# Design review: a minibinder against bacterial archease

This 63-residue minibinder covers two neighboring surfaces of bacterial archease: an acidic patch where a loop enters a helix, and an exposed strand flanked by tyrosines and charged side chains.

Target: MKFELVEHTADIGLIAYGKTVEELFENASEGLFSILTDITKVRPLDEYKLAVSGEDLEDLFIRWLNELIYFWEVKRVLASRFSVNIDNNSLEGLIYGESFDHNRHTIEHGVKAVTYYDFRIEYDKLNEIWKAKVIIDV

Starting binder: GEKYLIKVKKDREGKYMFKVYDPEGKLILIQNLNTDILEEALKKVEEYAKEEGIEYDYVVIKR

Here is the predicted structure of the unmutated complex.
Amino acid sequence: MKFELVEHTADIGLIAYGKTVEELFENASEGLFSILTDITKVRPLDEYKLAVSGEDLEDLFIRWLNELIYFWEVKRVLASRFSVNIDNNSLEGLIYGESFDHNRHTIEHGVKAVTYYDFRIEYDKLNEIWKAKVIIDV
Amino acid sequence: GEKYLIKVKKDREGKYMFKVYDPEGKLILIQNLNTDILEEALKKVEEYAKEEGIEYDYVVIKR
């Protein structure tokens, strides 16, 4: 036998919480970068502005997280603080971080995409908290 | 007479999801159903409603 192809999936589940939708997005953003790197080593030295829009809340959530992945892949900036403002289906984000420095930062997972698989957002009316579960393709 | 509303739609990858609104119109759940087959999606909606003990109407949203 010359070789064998095997199915391999390295997925990580992210669960985020927020008292508001904006906090949910902010905390999910922090979770995403905590998968990518040791976020405690990322200094919030520089401010970057990003914007996305979506068709609805779920579309916006997925698009925002994928925009963060794209930003890291293109700019090589790691982020550790996030401020999100949502108006209807438009999101303006301020992210705080610094350029990747191989002497100070370690990439823990190669994050490829945020997917709709098993995606869930719910509002717990009793505790007044939003919860999101999303699967990250690494 | 407290009916929930469940909207069934496709995501951008062509898989069904549902959104649940309580009788007051508040969105309380968004859930991807991991299927592109409507009958399977509707069966999952019925299972959800049974587990939660709710009465509901549903709408299938087409693009």

The binder's third strand pairs with the backbone of target F119, I121 and Y123, while binder K9, R12 and K19 face the acidic patch of target E55, D56, E58 and D59. All structures and outcomes here are computed, not measured in an assay. Each round edits the template, meaning the best design so far.

## Round 1: R12Y and L29V

Swap in R12Y and L29V and the design ends up a weaker predicted binder. Position 12 trades salt bridges with target E55 and D59 for packing on target Y116, and the shorter V29 only grazes target R120 and E122. Either loss could matter, and neither edit is kept.

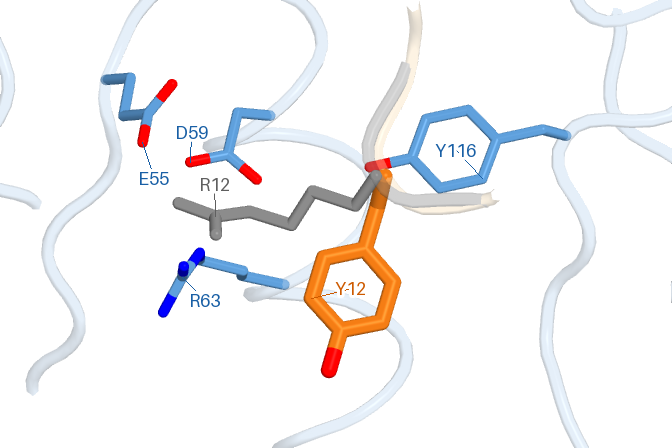
R12Y near target E55, D59, R63 and Y116, with the old side chain gray, the new one orange and target residues blue. Each close-up shows one of several predicted models, with close polar atoms joined by dashes; the text goes by what most predictions agree on, which may be fewer bonds.

## Round 2: K9N and Q31R

The modelled interface after K9N and Q31R is much less stable, with no reliable placement of the binder. Asparagine lacks the charge that pairs binder K9 with target D56 and E58, and arginine may repel target R120, to which glutamine hydrogen-bonds. The template stands.

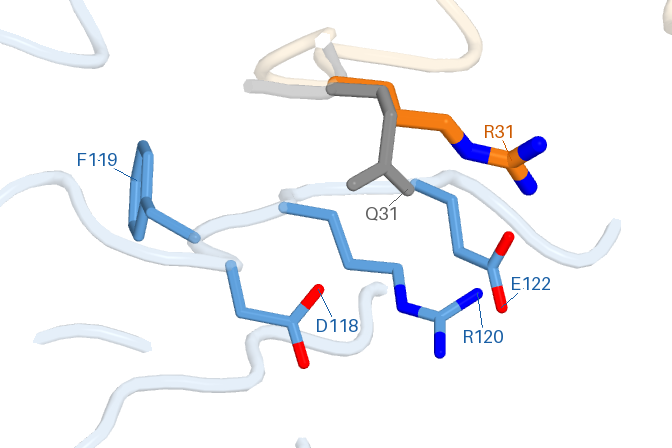
Q31R near target D118, F119, R120 and E122.

## Round 3: L29V and Q31E

Taken together, L29V and Q31E appear to disfavor binding in the model and are dropped. Binder E31 replaces a hydrogen bond to target R120 with a salt bridge, while V29 loses most of the packing on target R120 and E122. The charge pair may not cover that loss, though the contacts leave the cause open.

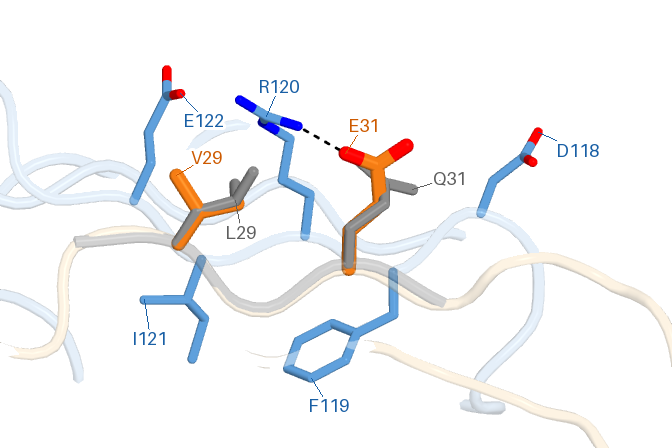
Q31E and L29V beside target D118 through E122.

## Round 4: D11A and M17L

For the D11A and M17L variant, predicted binding improves, and it becomes the template. Binder A11 still rests on target Y116, while L17 keeps methionine's contact with target E58 but not with Y116. Removing a negative charge near an acidic surface may help, although neither edit is tested alone.

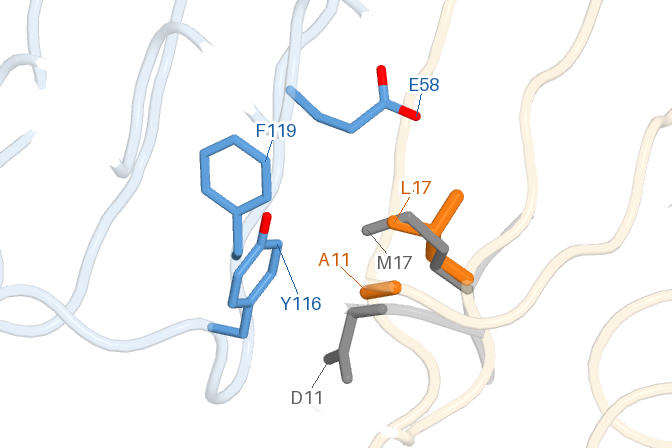
M17L and D11A with target E58, Y116 and F119.

## Round 5: E24K, K26L and L29V

The binder with E24K, K26L and L29V is expected to bind about as avidly as the template, which stays. Binder L26 adds target K125 to its packing on target Y123, position 24 loses a marginal contact with that lysine, and V29 only brushes the target strand. Gains and losses may cancel.

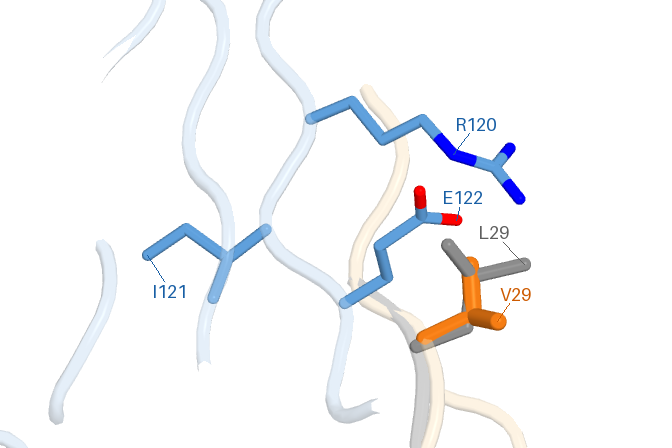
L29V opposite target R120, I121 and E122.

## Round 6: A11D and N34E

If A11D and N34E are engineered into this binder, the target is predicted to find it a looser partner. Binder D11 still touches target Y116 but restores the charge removed in round 4. Binder E34 keeps its contacts with target Y117 and the D118 backbone, yet loses asparagine's other hydrogen bond to D118. Both edits are dropped.

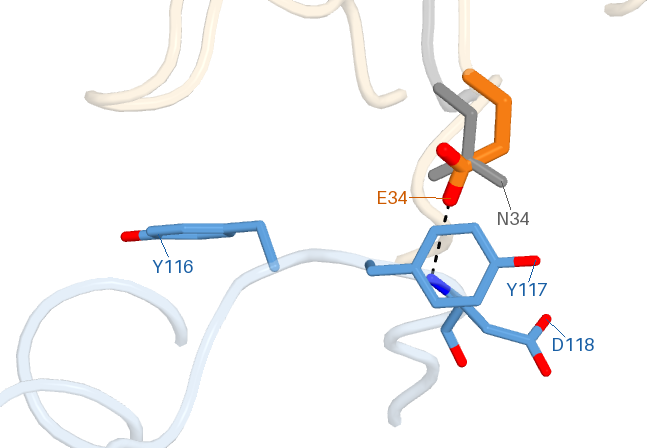
N34E beside target Y116, Y117 and D118.

## Round 7: Q31P and N34E

Swap in Q31P and N34E and the predicted result is a far weaker binder, with no dependable bound structure. Proline cannot reproduce glutamine's hydrogen bond to target R120, and its constrained backbone probably distorts the binder's pairing strand. The template is unchanged.

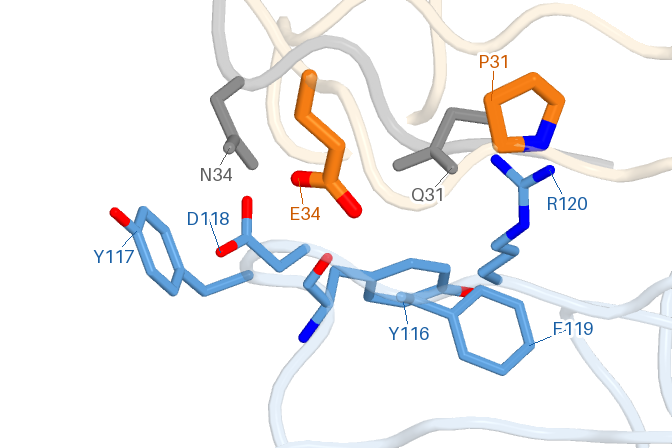
N34E and Q31P laid onto the template's pose, with target Y116 through R120.

## Round 8: K9A and I28F

The computed interface after K9A and I28F is far less stable, so neither is kept. Binder A9 loses the salt bridges to target D56 and E58. Binder F28 preserves the backbone hydrogen bond to target Y123 but gives up packing on target K125. As in round 2, the missing lysine charge is a plausible contributor.

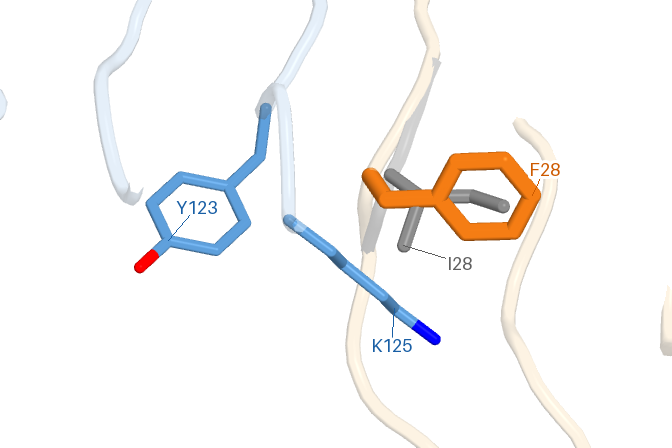
I28F with target Y123 and K125.

## Round 9: R12M and D22S

As a pair, R12M and D22S appear to strongly disfavor modelled binding and are dropped. Binder M12 lies against target Y116 instead of pairing with target E55 and D59, and S22 loses the salt bridge to target K125. Removing charge pairs at both ends of the interface may explain the large drop.

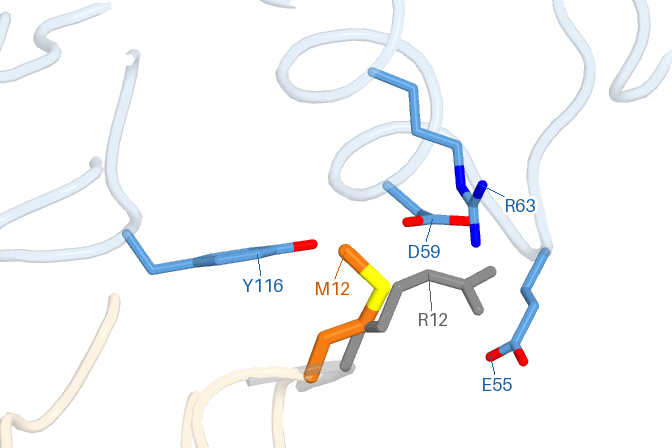
R12M near target E55, D59, R63 and Y116.

## Round 10: A11L, E13Y and L17N

For the A11L, E13Y and L17N variant, predicted binding deteriorates sharply, and the template stays. Binder L11 shifts from target Y116 to E55, Y13 hydrogen-bonds to target E58, and N17 to target D56 and E58. Meanwhile binder K9 leaves those two acids for target E55. The new hydrogen bonds may be poor substitutes for its original salt bridges.

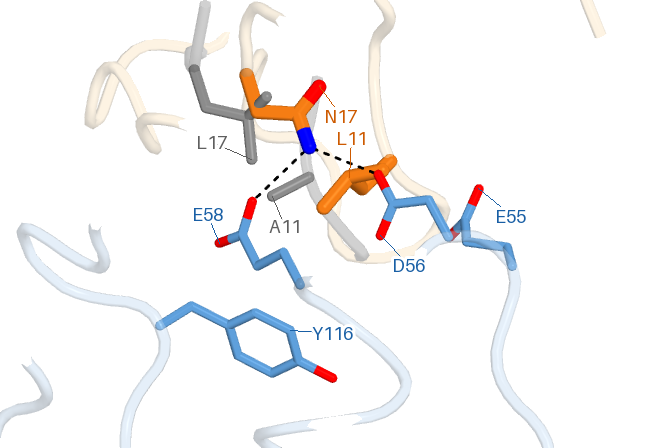
A11L and L17N with target E55, D56, E58 and Y116.

## Round 11: R12D and E13F

The binder with R12D and E13F is expected to bind less avidly than the template and is set aside. Binder D12 puts a negative charge beside target E55 and D59, probably turning attraction into repulsion. Binder F13 packs on target Y116 as glutamate does, but binder A11 and N32 lose their packing there.

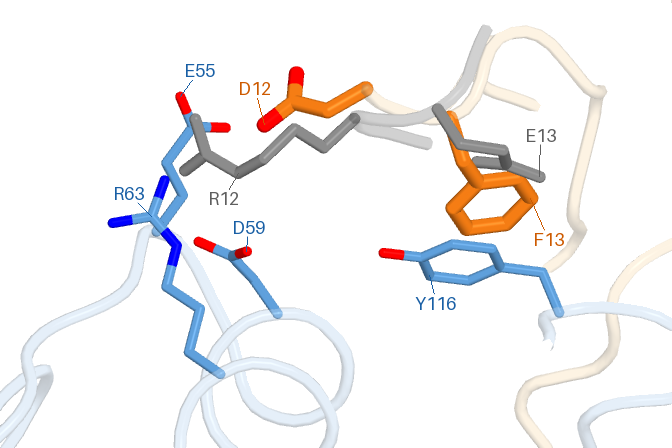
R12D and E13F near target E55, D59, R63 and Y116.

## Round 12: R12Q and L29F

With R12Q and L29F built in, the target is predicted to find the binder a much looser partner. Neutral Q12 loses the salt bridges to target E55 and D59. Binder F29 still contacts target R120 and E122, but its bulk may disturb its neighbors: I28 and I30 lose some packing, and Q31 its hydrogen bond to target R120. Neither edit is kept.

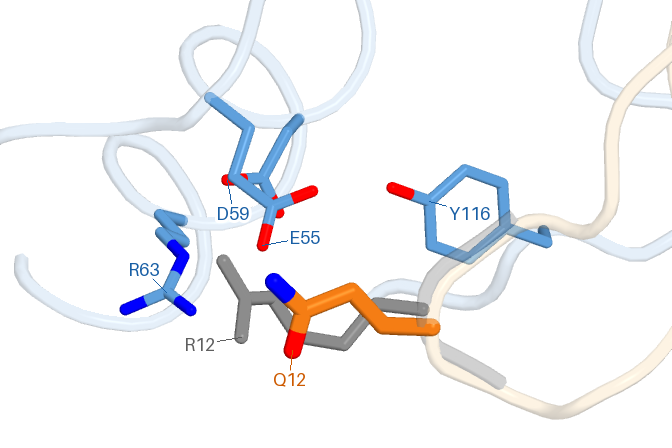
R12Q near target E55, D59, R63 and Y116.

## Round 13: K26Y and N32Y

Swap in K26Y and N32Y and predicted binding ends up weaker, leaving the template as it is. Position 26 shifts from target Y123 to K125, while Y32 keeps asparagine's contacts with target Y116 and F119 and adds target E58. Binder A11, K19 and I30 each lose packing, suggesting that the two rings fit poorly in this combination.

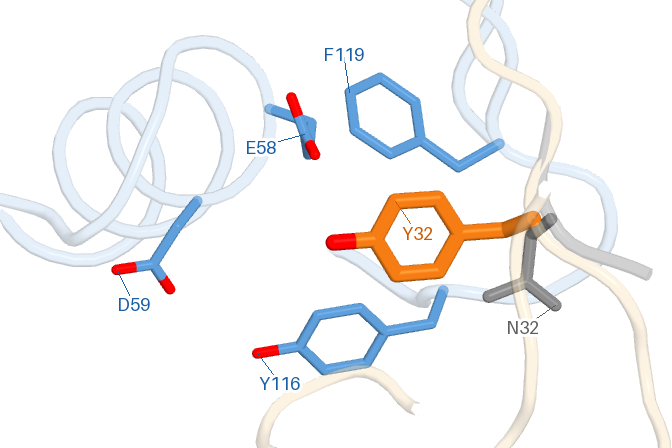
N32Y with target E58, D59, Y116 and F119.

## Round 14: L29E and R63H

The modelled interface after binder edits L29E and R63H is much less stable, and both are dropped. Binder E29 turns packing on target R120 into a salt bridge but sits against the like charge of target E122, a likely penalty. Binder Q31 loses its hydrogen bond to target R120, and position 63 its faint contact with target E55.

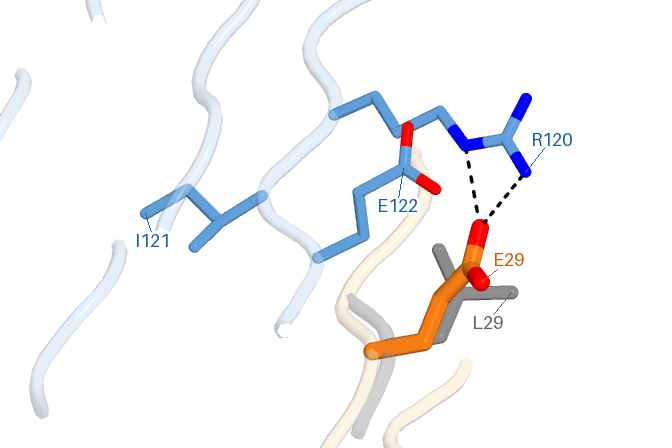
L29E opposite target R120, I121 and E122.

## Round 15: E13D and K26I

Together, E13D and K26I appear to favor binding in the model, and both enter the template. Binder I26 packs on target Y123 and K125, where lysine reaches only Y123, and removes a positive charge near that target lysine. Binder D13 stays on target Y116, while neighboring R12 gains packing on target D59. These gains may outweigh packing lost by binder L17 and L29.

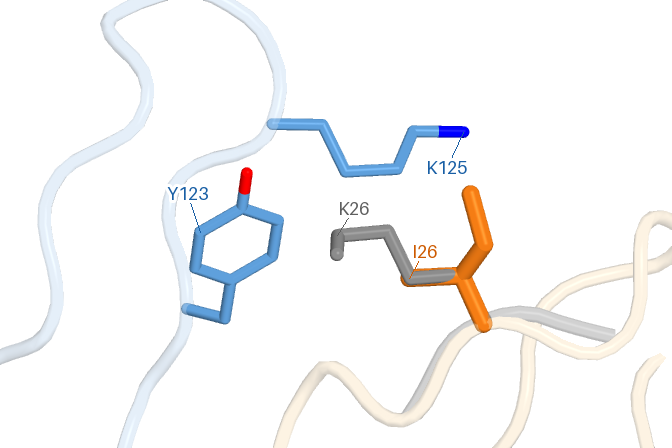
K26I with target Y123 and K125.

## Round 16: Q31E, N32Y and E46K

For the Q31E, N32Y and E46K variant, predicted binding improves, making it the template. Binder E31 exchanges hydrogen bonds for a salt bridge with target R120. Binder Y32 keeps the backbone pairing with target F119 and extends its packing to target Y117, while N34 releases target Y117 and D118. Position 46 has no lasting target contact either way. Q31E and N32Y each appear in an earlier losing round, so their value may depend on the surrounding sequence.

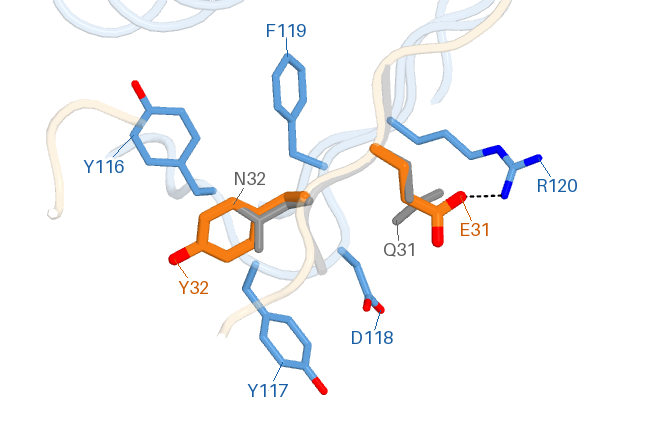
N32Y and Q31E beside target Y116 through R120.

## Round 17: K43R and I61L

The binder with K43R and I61L is expected to bind about as avidly as the template, which is retained. Neither position holds a stable target contact before or after, which probably explains why these conservative edits change little.

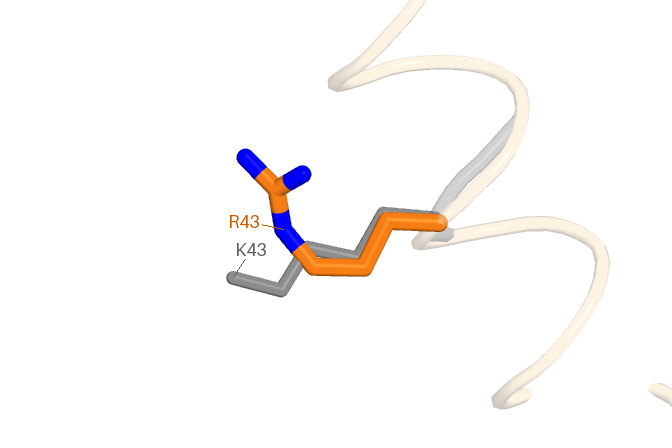
K43R, with no target residue close enough to draw.

## Round 18: K9Y, I30L and R63H

Engineer K9Y, I30L and R63H into the binder and it becomes a far looser predicted partner, with no trustworthy pose. The edits remove the side chains that pair binder K9 with target D56 and E58, and binder R63 with target E55. Leucine may also fit target L57, E58 and I121 less well than the strand-favoring isoleucine. None is kept.

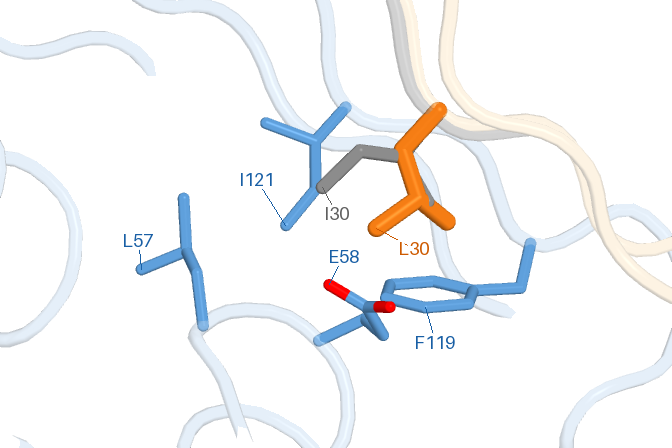
I30L laid onto the template's pose, with target L57, E58, F119 and I121.

## The resulting design: D11A, E13D, M17L, K26I, Q31E, N32Y and E46K

The round 16 template is the best overall, with a confidently modelled interface and far better predicted binding than the start.

Final binder: GEKYLIKVKKARDGKYLFKVYDPEGILILIEYLNTDILEEALKKVKEYAKEEGIEYDYVVIKR

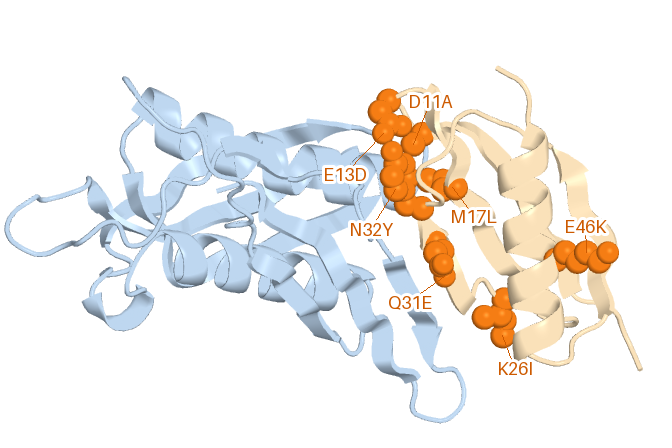
The final complex, with the target pale blue, the binder pale orange and side chains that differ from the start as orange spheres.

## What this target wants

The predictions favor positive charge against the acidic patch, supplied by binder K9, R12 and K19. Every variant replacing K9 or R12 fares worse, although each also carries another edit.

They also favor an intact pairing strand through binder positions 28, 30 and 32, with isoleucine at 28 and 30 and leucine at 29. In the best combination, binder E31 pairs with target R120, and the ring of Y32 covers target Y116, Y117 and F119. At the flanks, small binder residues A11 and D13 meet target Y116, aliphatic I26 rests on target Y123 and K125, and acidic D22 and E24 pair with that lysine.

The predictions argue against proline in the pairing strand, acids at binder positions 12 or 29 where they face target acids, and new contacts that displace the salt bridges to the acidic patch.